# Nanobody substitutions at an interface with pyridoxamine 5-phosphate oxidase

The target is pyridoxamine 5-phosphate oxidase from Microbacteriaceae, possibly a single domain of it.

Target sequence: MNAAIRAASPDTSVLTGPDCWELLRGADLARLAVVTPDGADILPVNYVVDAETLVFRTAPGQKLRELTAEPRVALEVDGVMGSMRWSVVVRGVAHRLDRDDEIEASGVLALVPANPAPKHNFVRVEPGRVSGRRFPTQR

Starting nanobody, numbered sequentially along the chain: QVQLQESGGGLVQPGGSLRLSCAASGSIFILRYMGWYRQAPGKQRELVAAILRSGLANYADSVKGRFTISRDNAKNTVYLQMNSLKPEDTAVYYCTASRRNNLDAYWGQGTQVTVSS

The predicted pose of the binder on its target:
Amino acid sequence: MNAAIRAASPDTSVLTGPDCWELLRGADLARLAVVTPDGADILPVNYVVDAETLVFRTAPGQKLRELTAEPRVALEVDGVMGSMRWSVVVRGVAHRLDRDDEIEASGVLALVPANPAPKHNFVRVEPGRVSGRRFPTQR
Amino acid sequence: QVQLQESGGGLVQPGGSLRLSCAASGSIFILRYMGWYRQAPGKQRELVAAILRSGLANYADSVKGRFTISRDNAKNTVYLQMNSLKPEDTAVYYCTASRRNNLDAYWGQGTQVTVSS
């Protein structure tokens, strides 16, 4: 019997999975990290949480093509809760939503303006790993 | 609309304890953040403690180790156990709750806590 079965007490600076998801549900801006032919790229996206996935919209064109070519992504979300700063990283696989009922059920249409633009693409990230940290604010 | 009702304030001697409660009622919403602010006369309102639905809590430095925040999600109620009270803790304590990560969406009317000999 080795220590791995009973090894670690949680690090107090490490957030649990449920804490991470609660923080993600209360925020709406992520930094999406993608792999492109020119290297890594980061862009801001507004998102919604649907169950334990993240869904965001993107314009048609190159970024959607890049996500289709390399669907492994990360999203980082951070914020403040009183004197606590937090950061949650979701690593997962992105896929385009292409059915209207799936798009509607996700809740992502809340991100679309009331006067709808004609073309939006919607992307769901299925998480593989979710991790979070908390630390004191520096001032 | 969500209404917040505080209770449990009062007068206590230094070193004493009080337990504040705050119940949310009204429209059914998920309240992700619940917490407590306080305001002493002539001072700005300051965060005391906040808690997420998951139980993750955060405290002002001045109350760490003395105050404990907790919540009952089924009752939409947040509690503040205040131990080892000091005269500096004298303030009106306000309950707050939010559907997002901010605590300033809904506010109670406040309950007075006075720590005096």

All structures and effects on binding are a prediction model's estimates, presumably reasonable but never measured.

## Positions across the three CDRs

The first mutant carries I51→M in the binder's CDR2, and computed binding goes up. Isoleucine only grazes target M81, whereas the longer, more flexible methionine lies against target R6. The backbones of binder R53 and S54 also gain hydrogen bonds to R6, and that of G55 pairs with target S9. Engagement of the target's N-terminal stretch may explain the gain, and this mutant becomes the baseline.

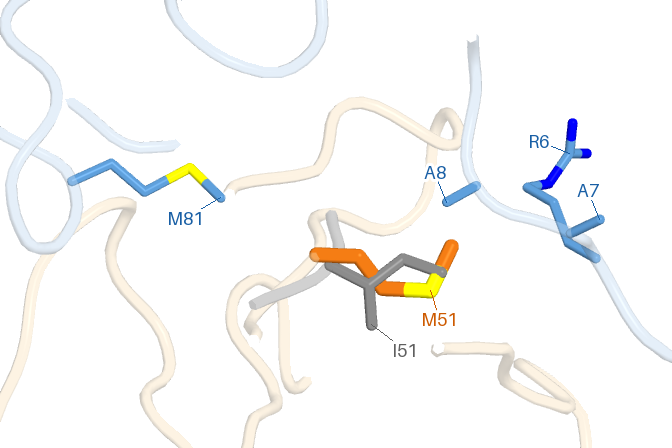
I51→M near target R6, A7, A8 and M81, with the old side chain gray, the new one orange and target residues blue. In every panel, a dashed line is a polar contact in that particular model; the discussion ignores those that don't recur across predictions.

In CDR3, the pair R100→Q and N101→W is predicted to weaken binding. Glutamine gives up the arginine's salt bridge to target D28 and rests against G26. Tryptophan keeps the asparagine's contacts with target L23 and G26 and extends to A27 and W86, but binder G55 loses its hold on target S9. Either substitution could be responsible, and neither is kept.

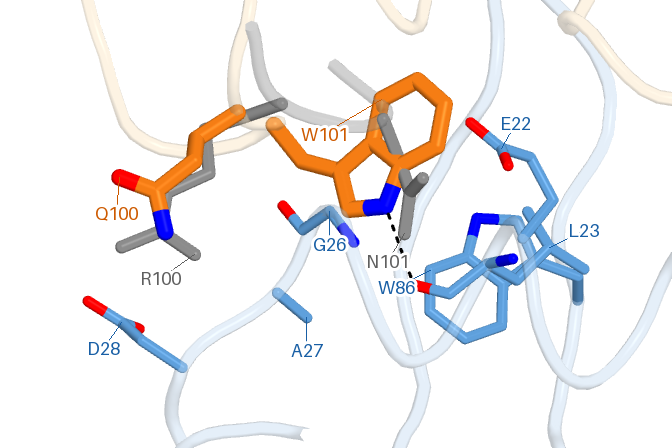
R100→Q and N101→W beside target L23, G26, A27, D28 and W86.

With R32→I in CDR1 and L56→Y in CDR2, the nanobody is far less likely to bind, by the model, which cannot place it reliably. In the baseline, R32 forms a salt bridge with target E22 and leans on R25, while L56 sits among target L15, D19, L23, M84 and R134. Isoleucine cannot supply the charge, and tyrosine may be too bulky for the leucine's place. Both are discarded.

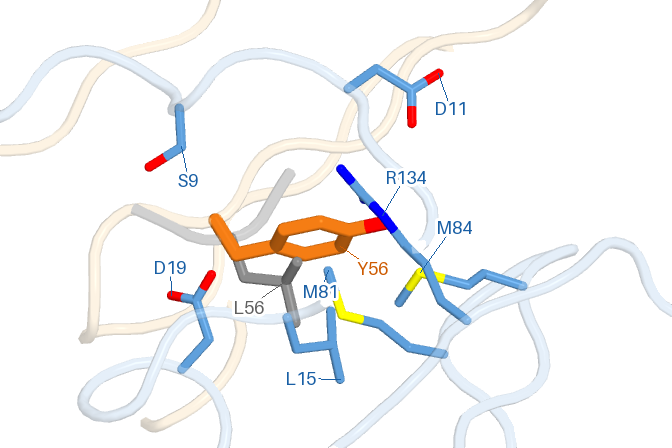
L56→Y, laid onto the baseline pose, among target L15, D19, M81, M84 and R134.

## The M81–M84 turn and the neighbouring helix

Computed binding goes down sharply when N58→S in CDR2 is combined with R100→D. Binder N58 hydrogen-bonds to target S83 and the M81 backbone, and touches M84. The shorter serine still bonds to M81 and S83 but loses M84. Aspartate at 100 replaces the salt bridge to target D28 with a like charge, which may be repelled, and binder L52 and R53 lose contact with target E22. The two effects cannot be separated, and the baseline stands.

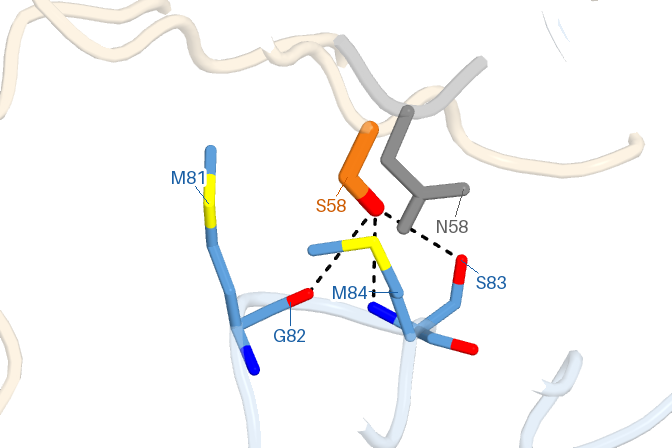
N58→S beside target M81, G82, S83 and M84.

The mutant with Y33→V in CDR1 and N58→D is more likely to bind, by the model. Valine keeps the tyrosine's contact with target M81 using a much smaller side chain. Aspartate retains the bond to target S83 and exchanges the M81 backbone bond for bonds to the backbone of S83 and M84. A carboxylate is well suited to accepting hydrogen bonds from the amides of a turn, although the credit may belong to either substitution. Both enter the baseline, even though the contacts with target R6 disappear.

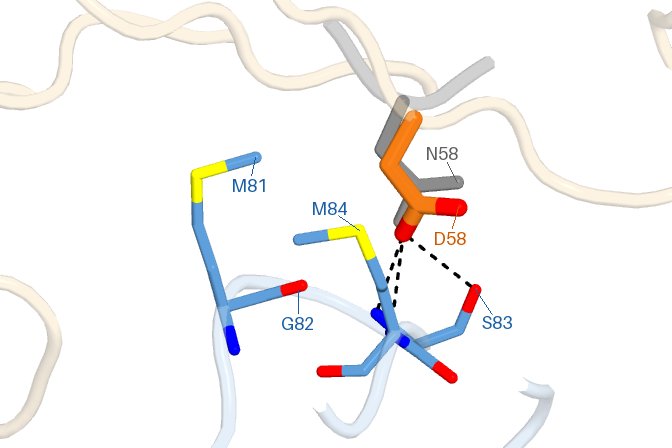
N58→D beside target M81, G82, S83 and M84.

Pairing R53→D in CDR2 with N101→A is predicted to weaken binding greatly, and no dependable complex emerges. Binder R53 lies against target E22, so an aspartate there would bring two negative charges together. Alanine removes most of a side chain that touches target L23, G26 and W86 and hydrogen-bonds to the helix backbone. Repulsion and lost contact are both plausible causes, and the pair is dropped.

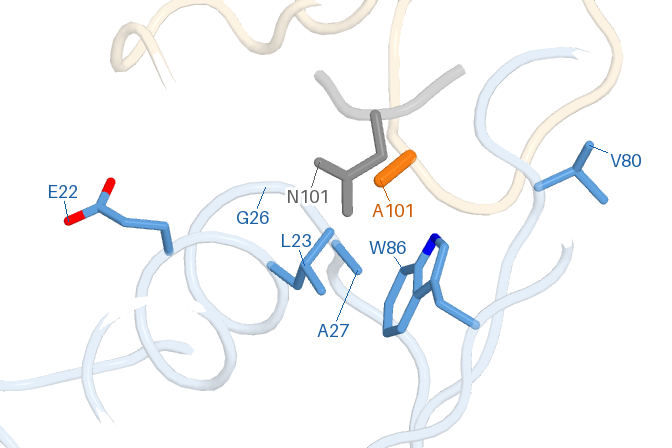
N101→A near target L23, G26, V80 and W86.

For A50→G in CDR2 together with N101→D, computed binding goes down steeply. Position 50 only brushes target M81 with either residue. Aspartate at 101 keeps the contact with target W86 but loses L23 and G26, perhaps because a carboxylate cannot donate hydrogen bonds to backbone carbonyls and is costly to bury. Glycine may also loosen CDR2. Binder N102 gains contacts with target V80 and M81, but V33 loses M81 and L56 loses M84. The baseline is retained.

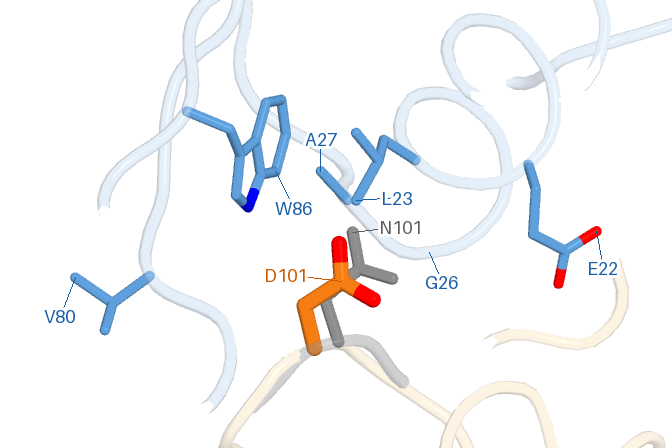
N101→D near target L23, G26, V80 and W86.

The single substitution Y59→F in CDR2 leaves computed binding about the same. Both rings make only marginal contact with target S83, so the hydroxyl appears to contribute little. Contacts between CDR2 and target R6 reappear without evident benefit, and the tyrosine stays.

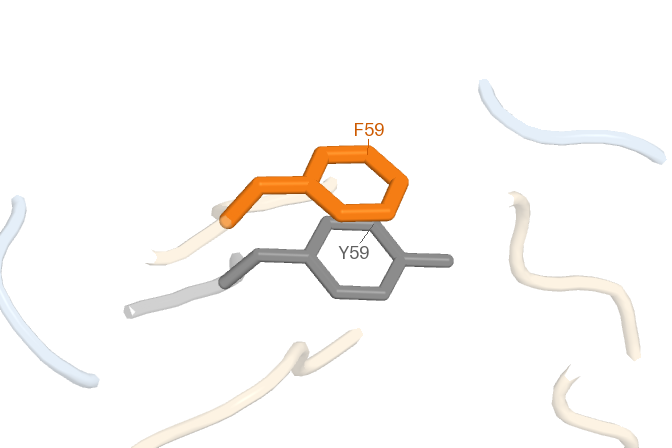
Y59→F, with no target residue close enough to be drawn.

With V33→E, the nanobody is about as likely to bind as the baseline, by the model. Glutamate trades the nonpolar contact with target M81 for a hydrogen bond to the G82 backbone, while binder L56 and D58 lose some of their hold on target S83 and M84. Gains and losses may roughly cancel, and valine is kept.

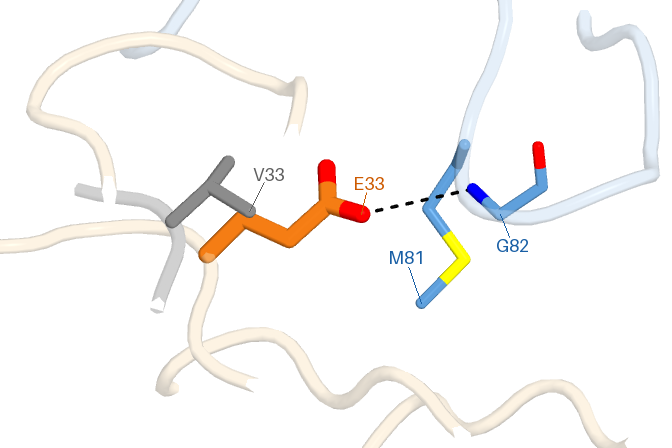
V33→E beside target M81 and G82.

## CDR2 and CDR3 along the P18–G26 helix

The adjacent CDR2 substitutions L56→R and A57→H make the nanobody much less likely to bind, by the model, and leave its position on the target uncertain. Binder L56 touches target L15, D19 and M84, and the A57 backbone hydrogen-bonds to target R134. Arginine would put a long, charged group into a partly nonpolar site near R134, and histidine adds bulk next door. Either could disrupt the fit, and neither is adopted.

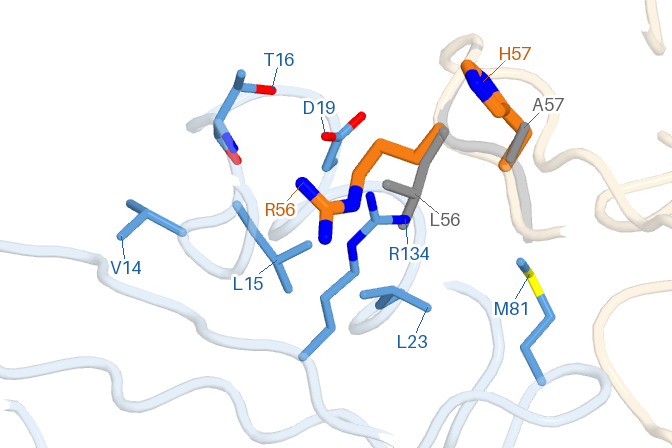
L56→R and A57→H, laid onto the baseline pose, near target L15, D19, M81 and R134.

Together, S54→T in CDR2 and N101→V are predicted to strengthen binding. Threonine preserves the serine's hydrogen bond to target D19 and its contacts with D19 and E22, while adding a methyl group. Valine gives up the asparagine's side-chain hydrogen bonds but keeps the backbone pairing with target G26 and the contacts with L23, G26 and W86, whose nonpolar surfaces plausibly suit it. Binder R53 also gains a salt bridge to target E22, and N102 bonds to the V80 backbone. The pair joins the baseline, with their individual contributions unresolved.

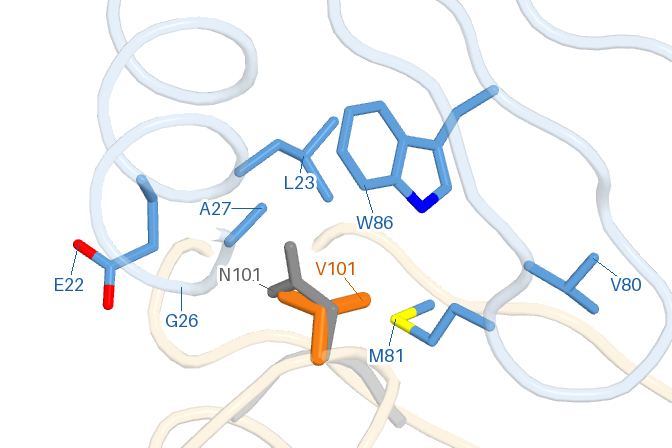
N101→V near target L23, G26, V80 and W86.

Introducing R100→G and D104→G into CDR3 has little effect on computed binding. Position 104 has no consistent target contact before or after. Glycine at 100 forfeits the salt bridge to target D28, and binder N102 loses its bond to V80. The salt bridge therefore seems dispensable in this background, but the mutant offers no advantage and is set aside.

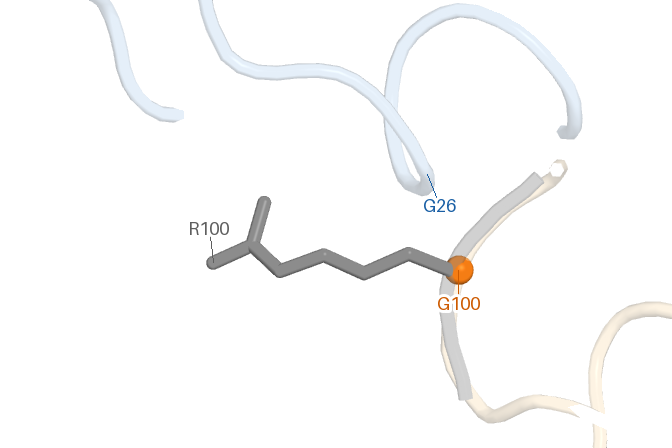
R100→G beside target G26.

The reversion M51→I is predicted neither to strengthen nor to weaken binding appreciably. In this baseline, both side chains merely skim target M81. The earlier benefit of methionine may have depended on the R6 contact, which is now absent. Methionine remains in place.

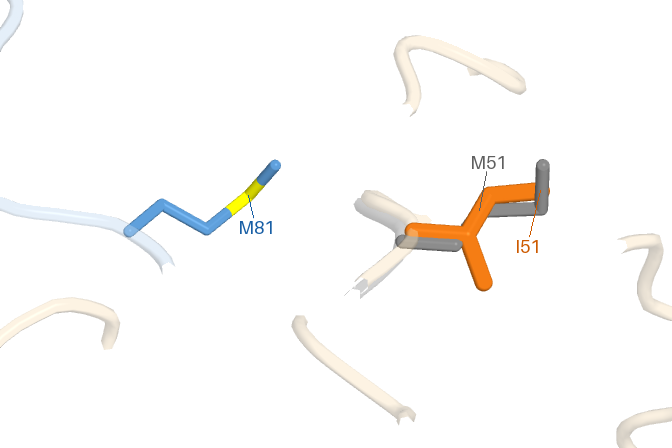
M51→I beside target M81.

With T54→F, computed binding goes down. The ring reaches target R6 and P18 and still touches E22, but it cannot make the threonine's hydrogen bond to D19. The binder's L56 backbone bonds to D19 instead, while L52 loses target E22 and L47 loses S83. Since this substitution is made alone, it suggests that a small hydroxyl side chain suits the site better than a large aromatic one. Threonine is retained.

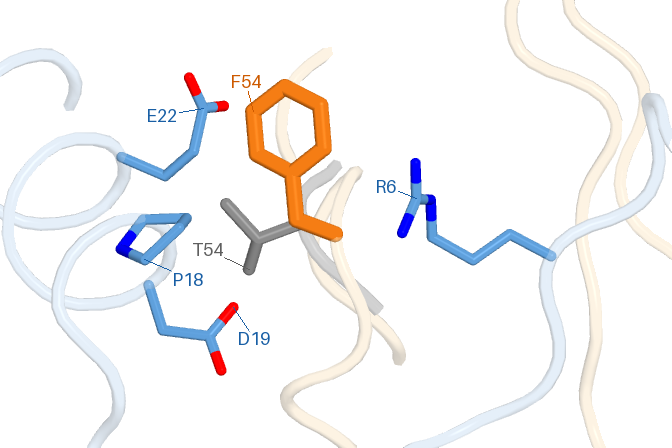
T54→F among target R6, P18, D19 and E22.

A CDR3 mutant with S98→G and R100→G is, by the model, roughly as likely to bind as the baseline. Neither residue at 98 contacts the target consistently. The salt bridge to target D28 and the bond from binder N102 to target V80 are again lost at no clear cost, which supports a minor role for both. The baseline is unchanged.

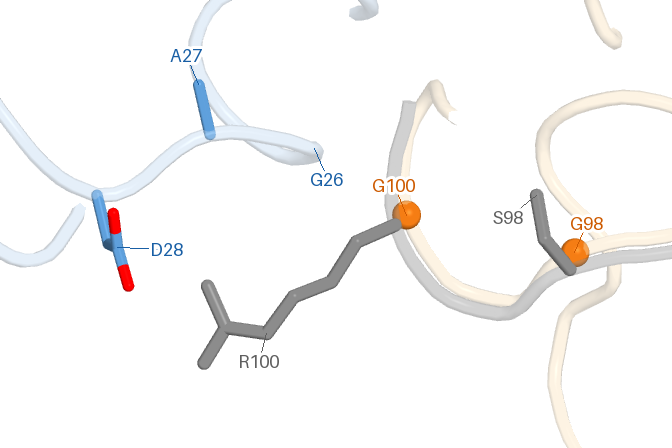
S98→G and R100→G near target G26, A27 and D28.

## The interface as a whole

The best design carries Y33→V, I51→M, S54→T, N58→D and N101→V. It is far more likely to bind than the starting nanobody, by the model, and its interface is predicted with confidence.

Final sequence: QVQLQESGGGLVQPGGSLRLSCAASGSIFILRVMGWYRQAPGKQRELVAAMLRTGLADYADSVKGRFTISRDNAKNTVYLQMNSLKPEDTAVYYCTASRRVNLDAYWGQGTQVTVSS

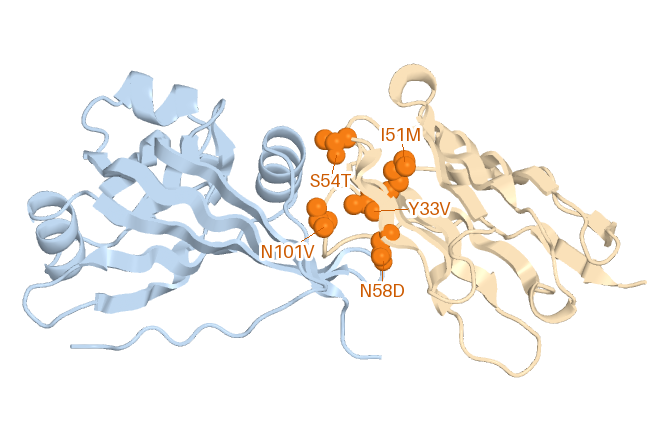
The final complex, with the target pale blue, the binder pale orange and side chains that differ from the start as orange spheres.

Along the target's helix, the predictions favor a small hydroxyl side chain at binder position 54 for D19, and arginines at 32 and 53 beside E22. They also favor compact nonpolar residues: L52 against target L23 and M81, L56 against L15 and M84, and V101 against L23, G26 and W86. At the M81–M84 turn, the best model uses D58 to accept backbone hydrogen bonds, with V33 and L47 alongside, while the A57 backbone holds target R134. Most of these preferences come from paired substitutions or unchanged contacts and remain inferences.

Binder positions 33, 51, 59, 98, 100 and 104 each tolerate an alternative with little predicted change. The clearest thing to avoid is a large ring at 54. With less certainty, the predictions also argue against bulky or charged replacements at 56 and 57, loss of the arginine at 32, serine at 58, alanine or tryptophan at 101, and negative charge at 53, 100 or 101, close to the target's acidic E22 and D28.